A minibinder against bacterial flagellin

The binder covered a long, mostly helical surface of flagellin, the subunit of the bacterial flagellar filament. Hydrophobic patches lay between charged and polar side chains, with a loop and strand along one edge.

Target sequence: MRINTNIAGMYSVQALQRNQASQQKNLERLSSGKRINSAADDAAGAAVASQMTTQIKGMKVASRNASDGISLAQTADGALYSVDSILQRMREISLQSKNGTYSTSDRGNLDAEYQLLLEEITKVATTTSFNGVNLLDGSSPNLTLQIGNESAETMTINLSNVTLASLGLNGSDITDVANSTAALTAIDGALKTVQTARANFGAYQNRLEYTIDNLGTTATNLSAARSRIEDADMAEASSDSARDKVLSQSAIAMLTQANQNPQMIMQLLQQ

Starting binder, 80 residues: SNKRGKIIIPALLDLLEPFVQQKKALKKKNDDGDEIIKILIARIQNLIKMIIDLIAMVLKFFGDDDDAEEVEKKIKKILS

The binder's first helix ran along the target from Glu236 past Leu222 to Tyr210. Its second returned from target Arg207 past Glu153, Met59 and Val48 to Ala44. Every structure and binding outcome here was computed, and nothing was measured. A script chose the edits, all in the binder, and each mutant was built from and compared with the best design so far.

Mutant 1. With p.Leu15Gln and p.Ile39Met, the binder was far less likely to bind, by the model. Binder Leu15 had rested against target Asn221, Leu222 and Ala225, and binder Ile39 against target Glu153. The mutant could not be placed reliably. Burying a polar amide beside Leu222 may have been costly, but the edits were not separated. The starting design stayed.

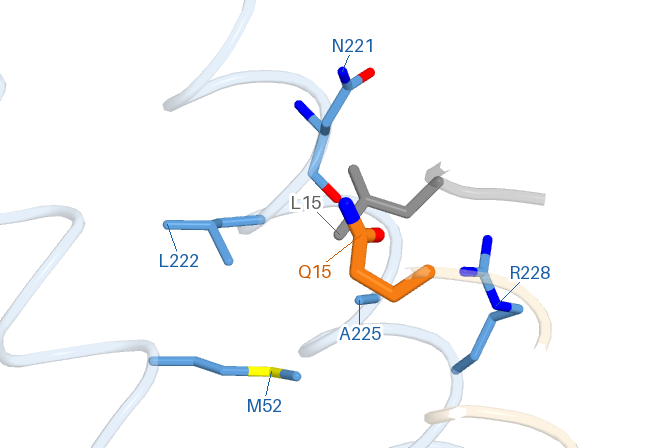
The p.Leu15Gln edit near target Asn221, Leu222 and Ala225, with the old side chain gray, the new one orange and target residues blue. In every panel, a dashed line is a polar contact in that particular model; the text goes by what most predictions agree on, which may be fewer bonds.

Mutant 2. The edits p.Phe19Leu and p.Gln22Leu lowered predicted affinity sharply and were dropped. Binder Phe19 had covered target Thr218, Asn221 and Leu222, while binder Gln22 grazed a polar patch around target Asn214. No dependable binding arrangement emerged. Leucine offered less surface than the ring and none of glutamine's hydrogen bonding, and either loss could have mattered.

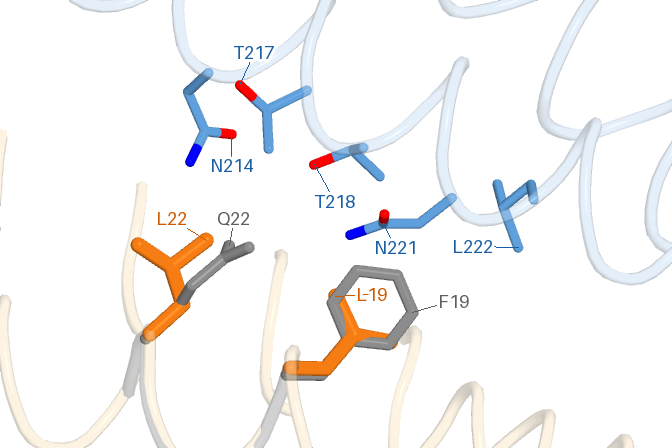
The p.Phe19Leu and p.Gln22Leu edits, laid onto the earlier pose, with target Asn214, Thr218, Asn221 and Leu222.

Mutant 3. Predicted affinity was higher with p.Pro18Ala, and this became the best design so far. Both side chains only brushed target Asn221. Nearby, binder Gln22 gained hydrogen bonds to target Thr218 and the Asn214 backbone, although binder Leu26, Lys29 and Ile37 lost contact with target Tyr210. Proline cannot donate a backbone hydrogen bond, so alanine probably made the first helix more regular.

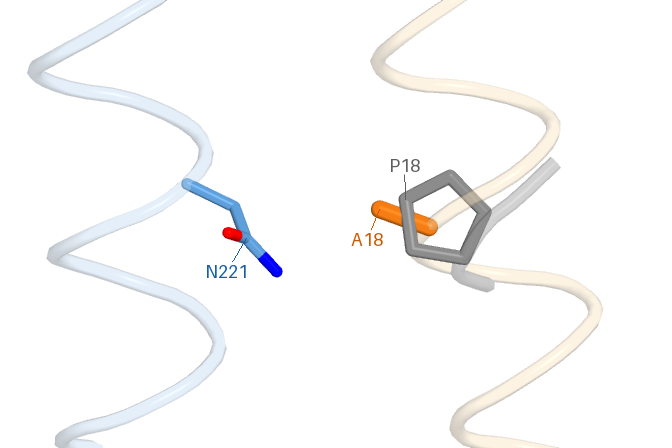
The p.Pro18Ala edit beside target Asn221.

Mutant 4. Combining p.Arg4His and p.Leu15Phe made binding much less likely, by the model, and neither was kept. Binder Arg4 had formed salt bridges with target Asp42 and Asp233, and binder Leu15 had sat against target Leu222 and Ala225. The mutant's position was uncertain. Histidine, shorter and mostly neutral, would probably serve the acidic cluster poorly, while phenylalanine may have crowded the leucine's site.

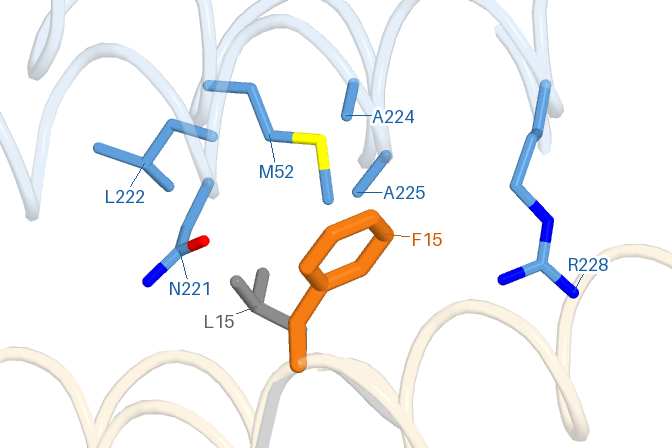
The p.Leu15Phe edit, laid onto the earlier pose, with target Asn221, Leu222 and Ala225.

Mutant 5. The pair p.Leu15Phe and p.Leu40Phe gave far lower predicted affinity and was discarded. Binder Phe15 touched target Asn221, Ala224 and Ala225 but missed Leu222, which leucine had reached. Binder Phe40 kept leucine's contacts with target Tyr210, Thr211 and Asn214. The binder shifted, and its Phe62 left target Ala44. One or both rings may have been too bulky for the original fit.

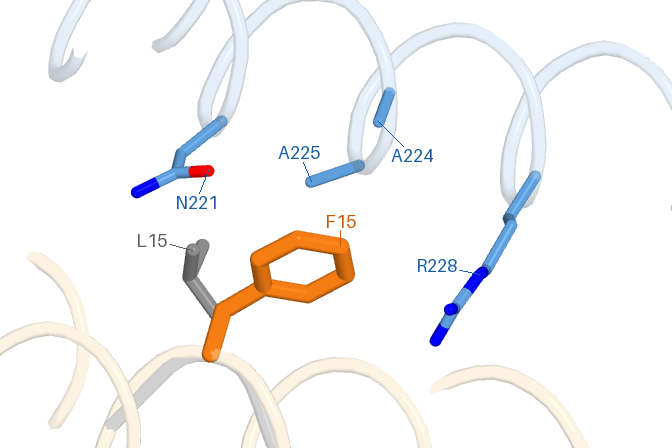
The p.Leu15Phe edit, with the old binder laid onto the new pose, near target Asn221, Ala224 and Ala225.

Mutant 6. With p.Leu40His and p.Phe61Leu, the binder was more likely to bind, by the model, and both edits were carried forward. Binder His40 retained leucine's contacts with target Tyr210, Thr211 and Asn214 and added a hydrogen bond to Thr211. Binder Leu61 only skimmed target Ala44, whereas phenylalanine had lain against Ala40 and Ala44. Binder Gln22 lost its bond to the target Asn214 backbone. Histidine plausibly suited its polar surroundings, but neither edit was tested alone.

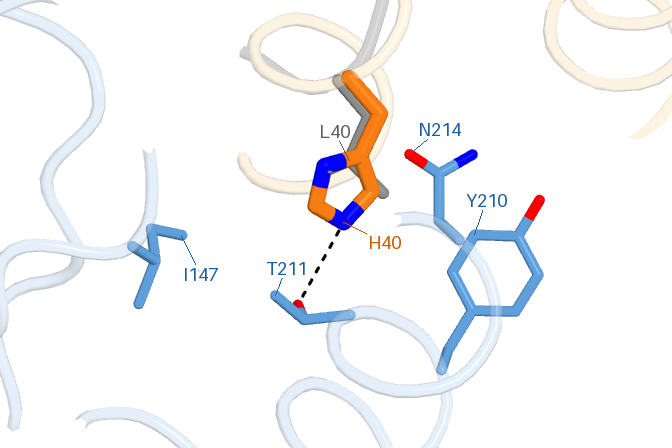
The p.Leu40His edit among target Ile147, Tyr210, Thr211 and Asn214.

Mutant 7. Predicted affinity fell steeply with p.Leu15Gln and p.Leu47Ser, which were rejected. Binder Leu15 had met the patch around target Leu222, and binder Leu47 had met target Gln55 and Met59. The model found no trustworthy placement for the mutant. Making both side chains polar probably weakened the hydrophobic middle of the interface.

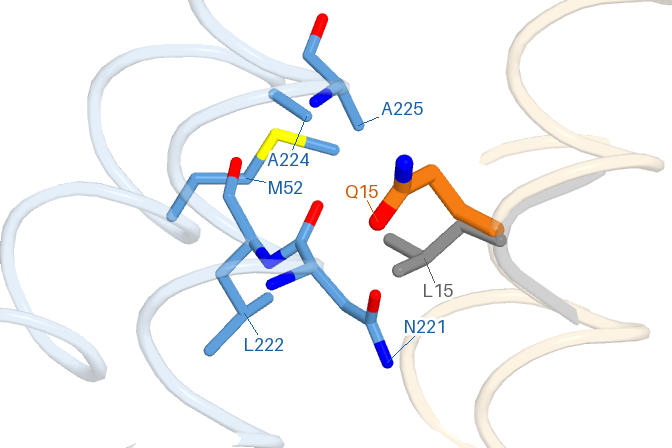
The p.Leu15Gln edit, laid onto the earlier pose, with target Met52, Asn221, Leu222 and Ala225.

Mutant 8. The edits p.Phe19His and p.Arg43Gln left the binder far less likely to bind, by the model, and were not kept. The pose moved, and binder His19 touched target Thr218 but lost phenylalanine's contacts with Asn221 and Leu222. Binder Gln43 still bonded to the target Ile147 backbone, but replaced arginine's salt bridge to Glu153 with a hydrogen bond and lost Asn214 and Leu215. Lost hydrophobic cover and lost charge were both possible causes.

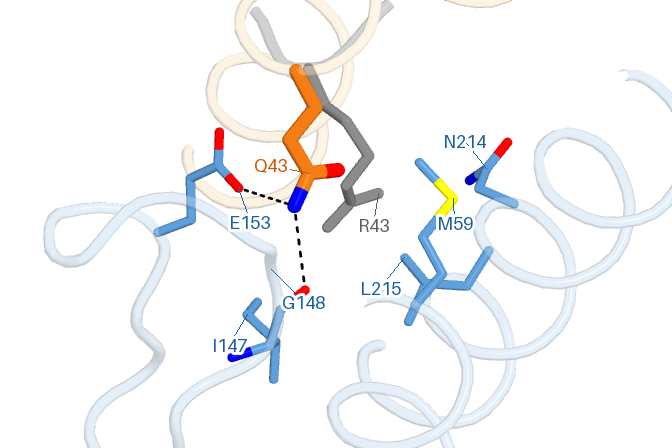
The p.Arg43Gln edit with target Ile147, Glu153, Asn214 and Leu215.

Mutant 9. Predicted affinity was lower with p.Ile39Tyr and p.Val58Glu, so both were dropped. Binder Tyr39 kept isoleucine's contact with target Glu153 and hydrogen-bonded to the target Ile147 backbone. In the shifted pose, binder Arg43 lost its own bond to that backbone and its Glu153 salt bridge, bonding to target Thr218 instead. Binder Glu58 grazed target Ala44, where valine had also grazed Val48. Tyrosine may have displaced arginine, or glutamate may have suited the nonpolar patch poorly.

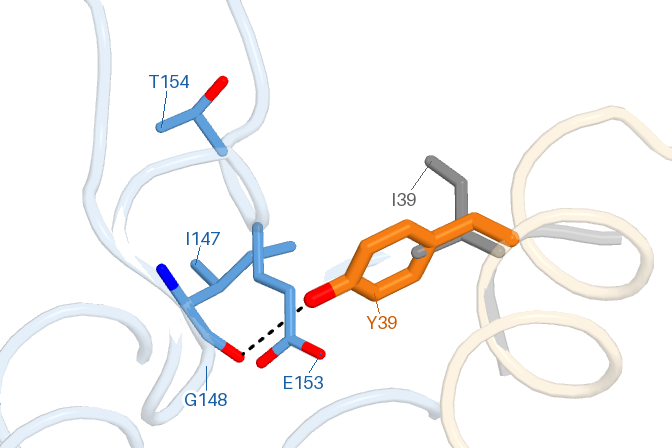
The p.Ile39Tyr edit, with the old binder laid onto the new pose, near target Ile147 and Glu153.

Mutant 10. The edit p.Leu26Asn left predicted affinity about the same and was not adopted. Binder Leu26 had leaned on target Tyr210 in the best design so far, and asparagine instead hydrogen-bonded to target Tyr210 and Asn214. Binder Gln22 also gained bonds to target Asn214. The new polar contacts perhaps only repaid the cost of losing water and hydrophobic contact.

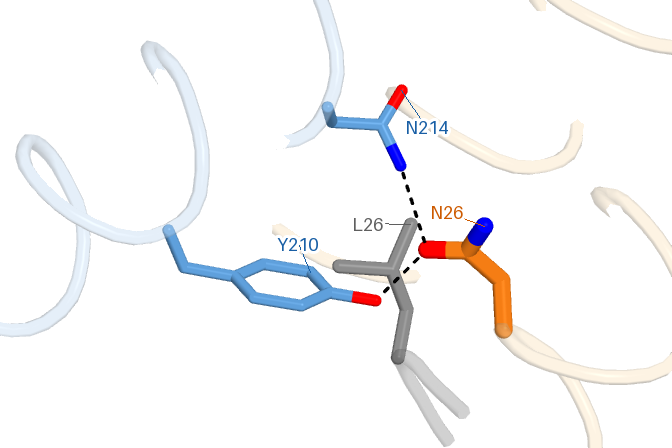
The p.Leu26Asn edit beside target Tyr210 and Asn214.

Mutant 11. With p.Met57Trp, the binder was about as likely to bind, by the model, and methionine stayed. Binder Met57 had touched target Ala44, and tryptophan reached Ala47 as well. This site apparently had room for a large ring but little to reward it.

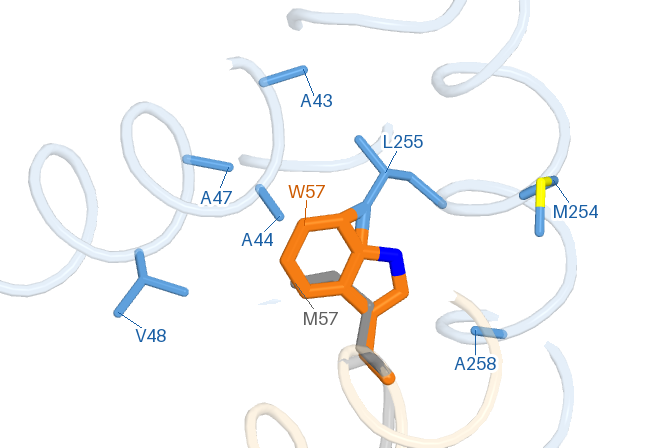
The p.Met57Trp edit, with the old binder laid onto the new pose, near target Ala44 and Ala47.

Mutant 12. Together, p.Ala11Pro and p.Leu47Phe lowered predicted affinity and were set aside. Binder Pro11 added target Ile229 to alanine's contact with Arg228. Binder Phe47 added target Thr218 and Leu222 to leucine's contacts with Gln55 and Met59, while binder Leu54 lost target Gln51. The wider contacts did not explain the decline. Helix strain from proline or crowding by the ring might have.

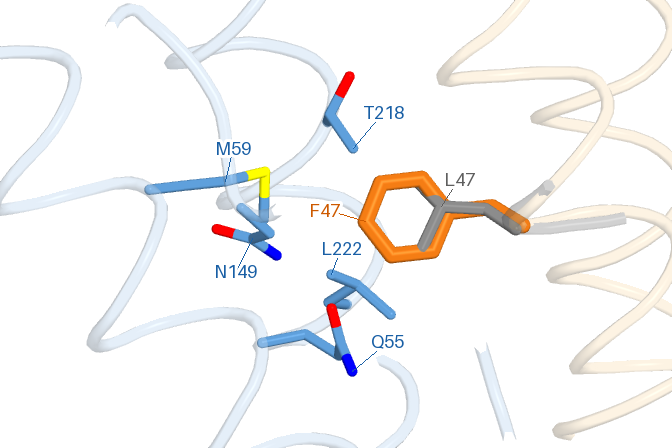
The p.Leu47Phe edit, with the old binder laid onto the new pose, near target Gln55, Met59, Thr218 and Leu222.

Mutant 13. Predicted affinity was essentially unchanged by p.Pro10Ser and p.Met57Ile, and neither was retained. Binder Ser10 hydrogen-bonded to target Arg228, which proline had hardly reached. The pose shifted, with binder Ile57 meeting target Leu255 and Ala258 in place of methionine's Ala44. Removing a proline evidently did not guarantee a gain, though the second edit could have masked one.

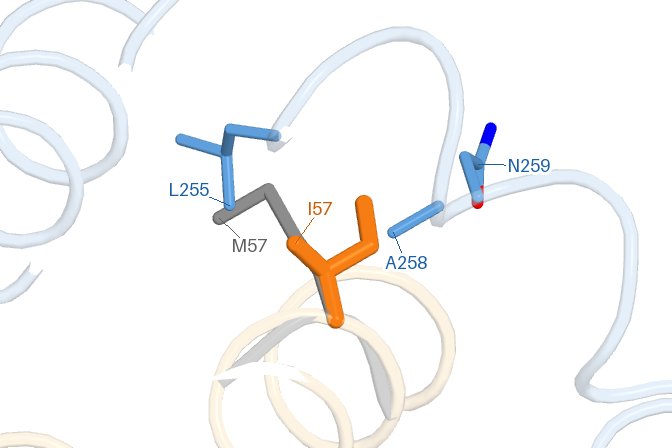
The p.Met57Ile edit, with the old binder laid onto the new pose, near target Leu255 and Ala258.

Mutant 14. By the model, p.Arg43Gln with p.Met50Asp was much less likely to bind, and the pair was discarded. Binder Gln43 hydrogen-bonded to target Glu153 and Asn214 but lacked arginine's salt bridge and its bond to the Ile147 backbone. Binder Asp50 scarcely reached target Gln55, against which methionine had rested. The binder moved, and its Leu47 lost target Met59. A short, charged side chain in this hydrophobic row of the binder was a plausible cause.

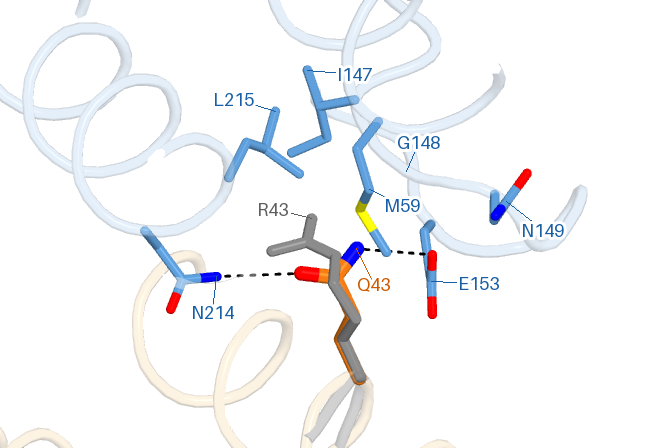
The p.Arg43Gln edit, with the old binder laid onto the new pose, near target Met59, Ile147, Glu153 and Asn214.

Mutant 15. The edits p.Ile36Val and p.Arg43Ser made little difference to predicted affinity and were not carried forward. Binder Val36 kept isoleucine's contacts with target Met155 and Arg207 but lost Ile147. Binder Ser43 reduced arginine's network to hydrogen bonding with target Glu153. New contacts from binder Gln22 to target Asn214 and Thr217, and from binder Ile37 to target Tyr210, may have compensated. Arginine thus seemed dispensable, so lost charge alone was unlikely to explain mutants 8 and 14.

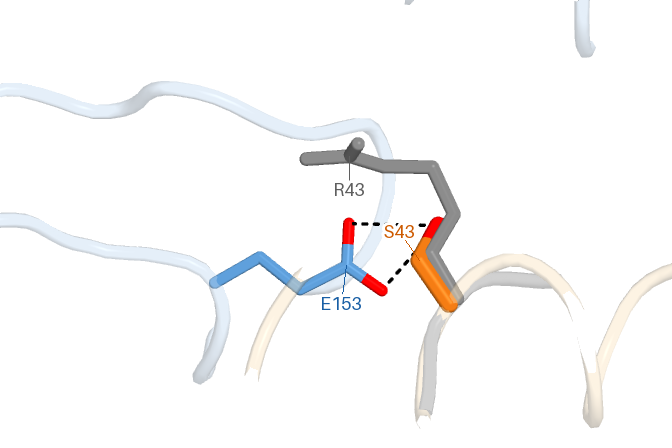
The p.Arg43Ser edit, with the old binder laid onto the new pose, beside target Glu153.

Mutant 16. Predicted affinity held about level with p.Glu72Lys, which was not kept. Position 72 lay on the binder's third helix, and neither side chain made a lasting contact with the target. That probably explained why reversing the charge mattered so little.

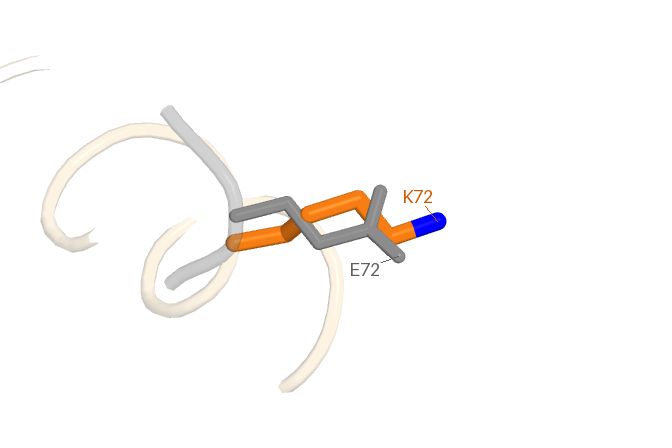
The p.Glu72Lys edit, with no target residue close enough to be drawn.

The best design overall was mutant 6, which carried p.Pro18Ala, p.Leu40His and p.Phe61Leu. Its predicted affinity was higher than that of the start, and its interface was modelled with confidence.

Final binder: SNKRGKIIIPALLDLLEAFVQQKKALKKKNDDGDEIIKIHIARIQNLIKMIIDLIAMVLKLFGDDDDAEEVEKKIKKILS

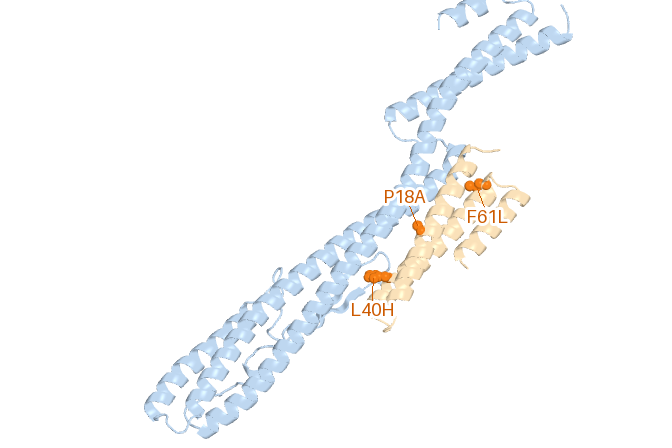
The whole final complex, with the target pale blue, the binder pale orange and side chains that differ from the start as orange spheres.

The predictions favored a hydrophobic middle: binder Leu15 and Phe19 over target Leu222, and binder Leu47 and Met50 along target Gln55, with Leu47 also reaching Met59. Every mutant that altered one of these fared worse in the model, although each carried a second edit. Leucine at binder position 15 had the most support, since both glutamine and phenylalanine accompanied large predicted losses in different pairings.

Around that middle, the favored design matched the target's polarity. Binder Arg4 faced target Asp42, Asp233 and Glu236, while binder Asp14 and Asp34 paired with target Arg228 and Arg207, though the value of these salt bridges was never isolated. Binder Gln22 bonded to target Thr218, and binder His40, introduced alongside Leu61, bonded to target Thr211. The only gain traced to a single edit came from helix-friendly alanine at binder position 18.

Binder positions 26, 57 and 72 tolerated the changes tried, as did 10, 36 and 43 in particular pairings. The predictions argued against polar, charged or bulkier replacements in the hydrophobic middle, and gave no reason to add contacts for their own sake.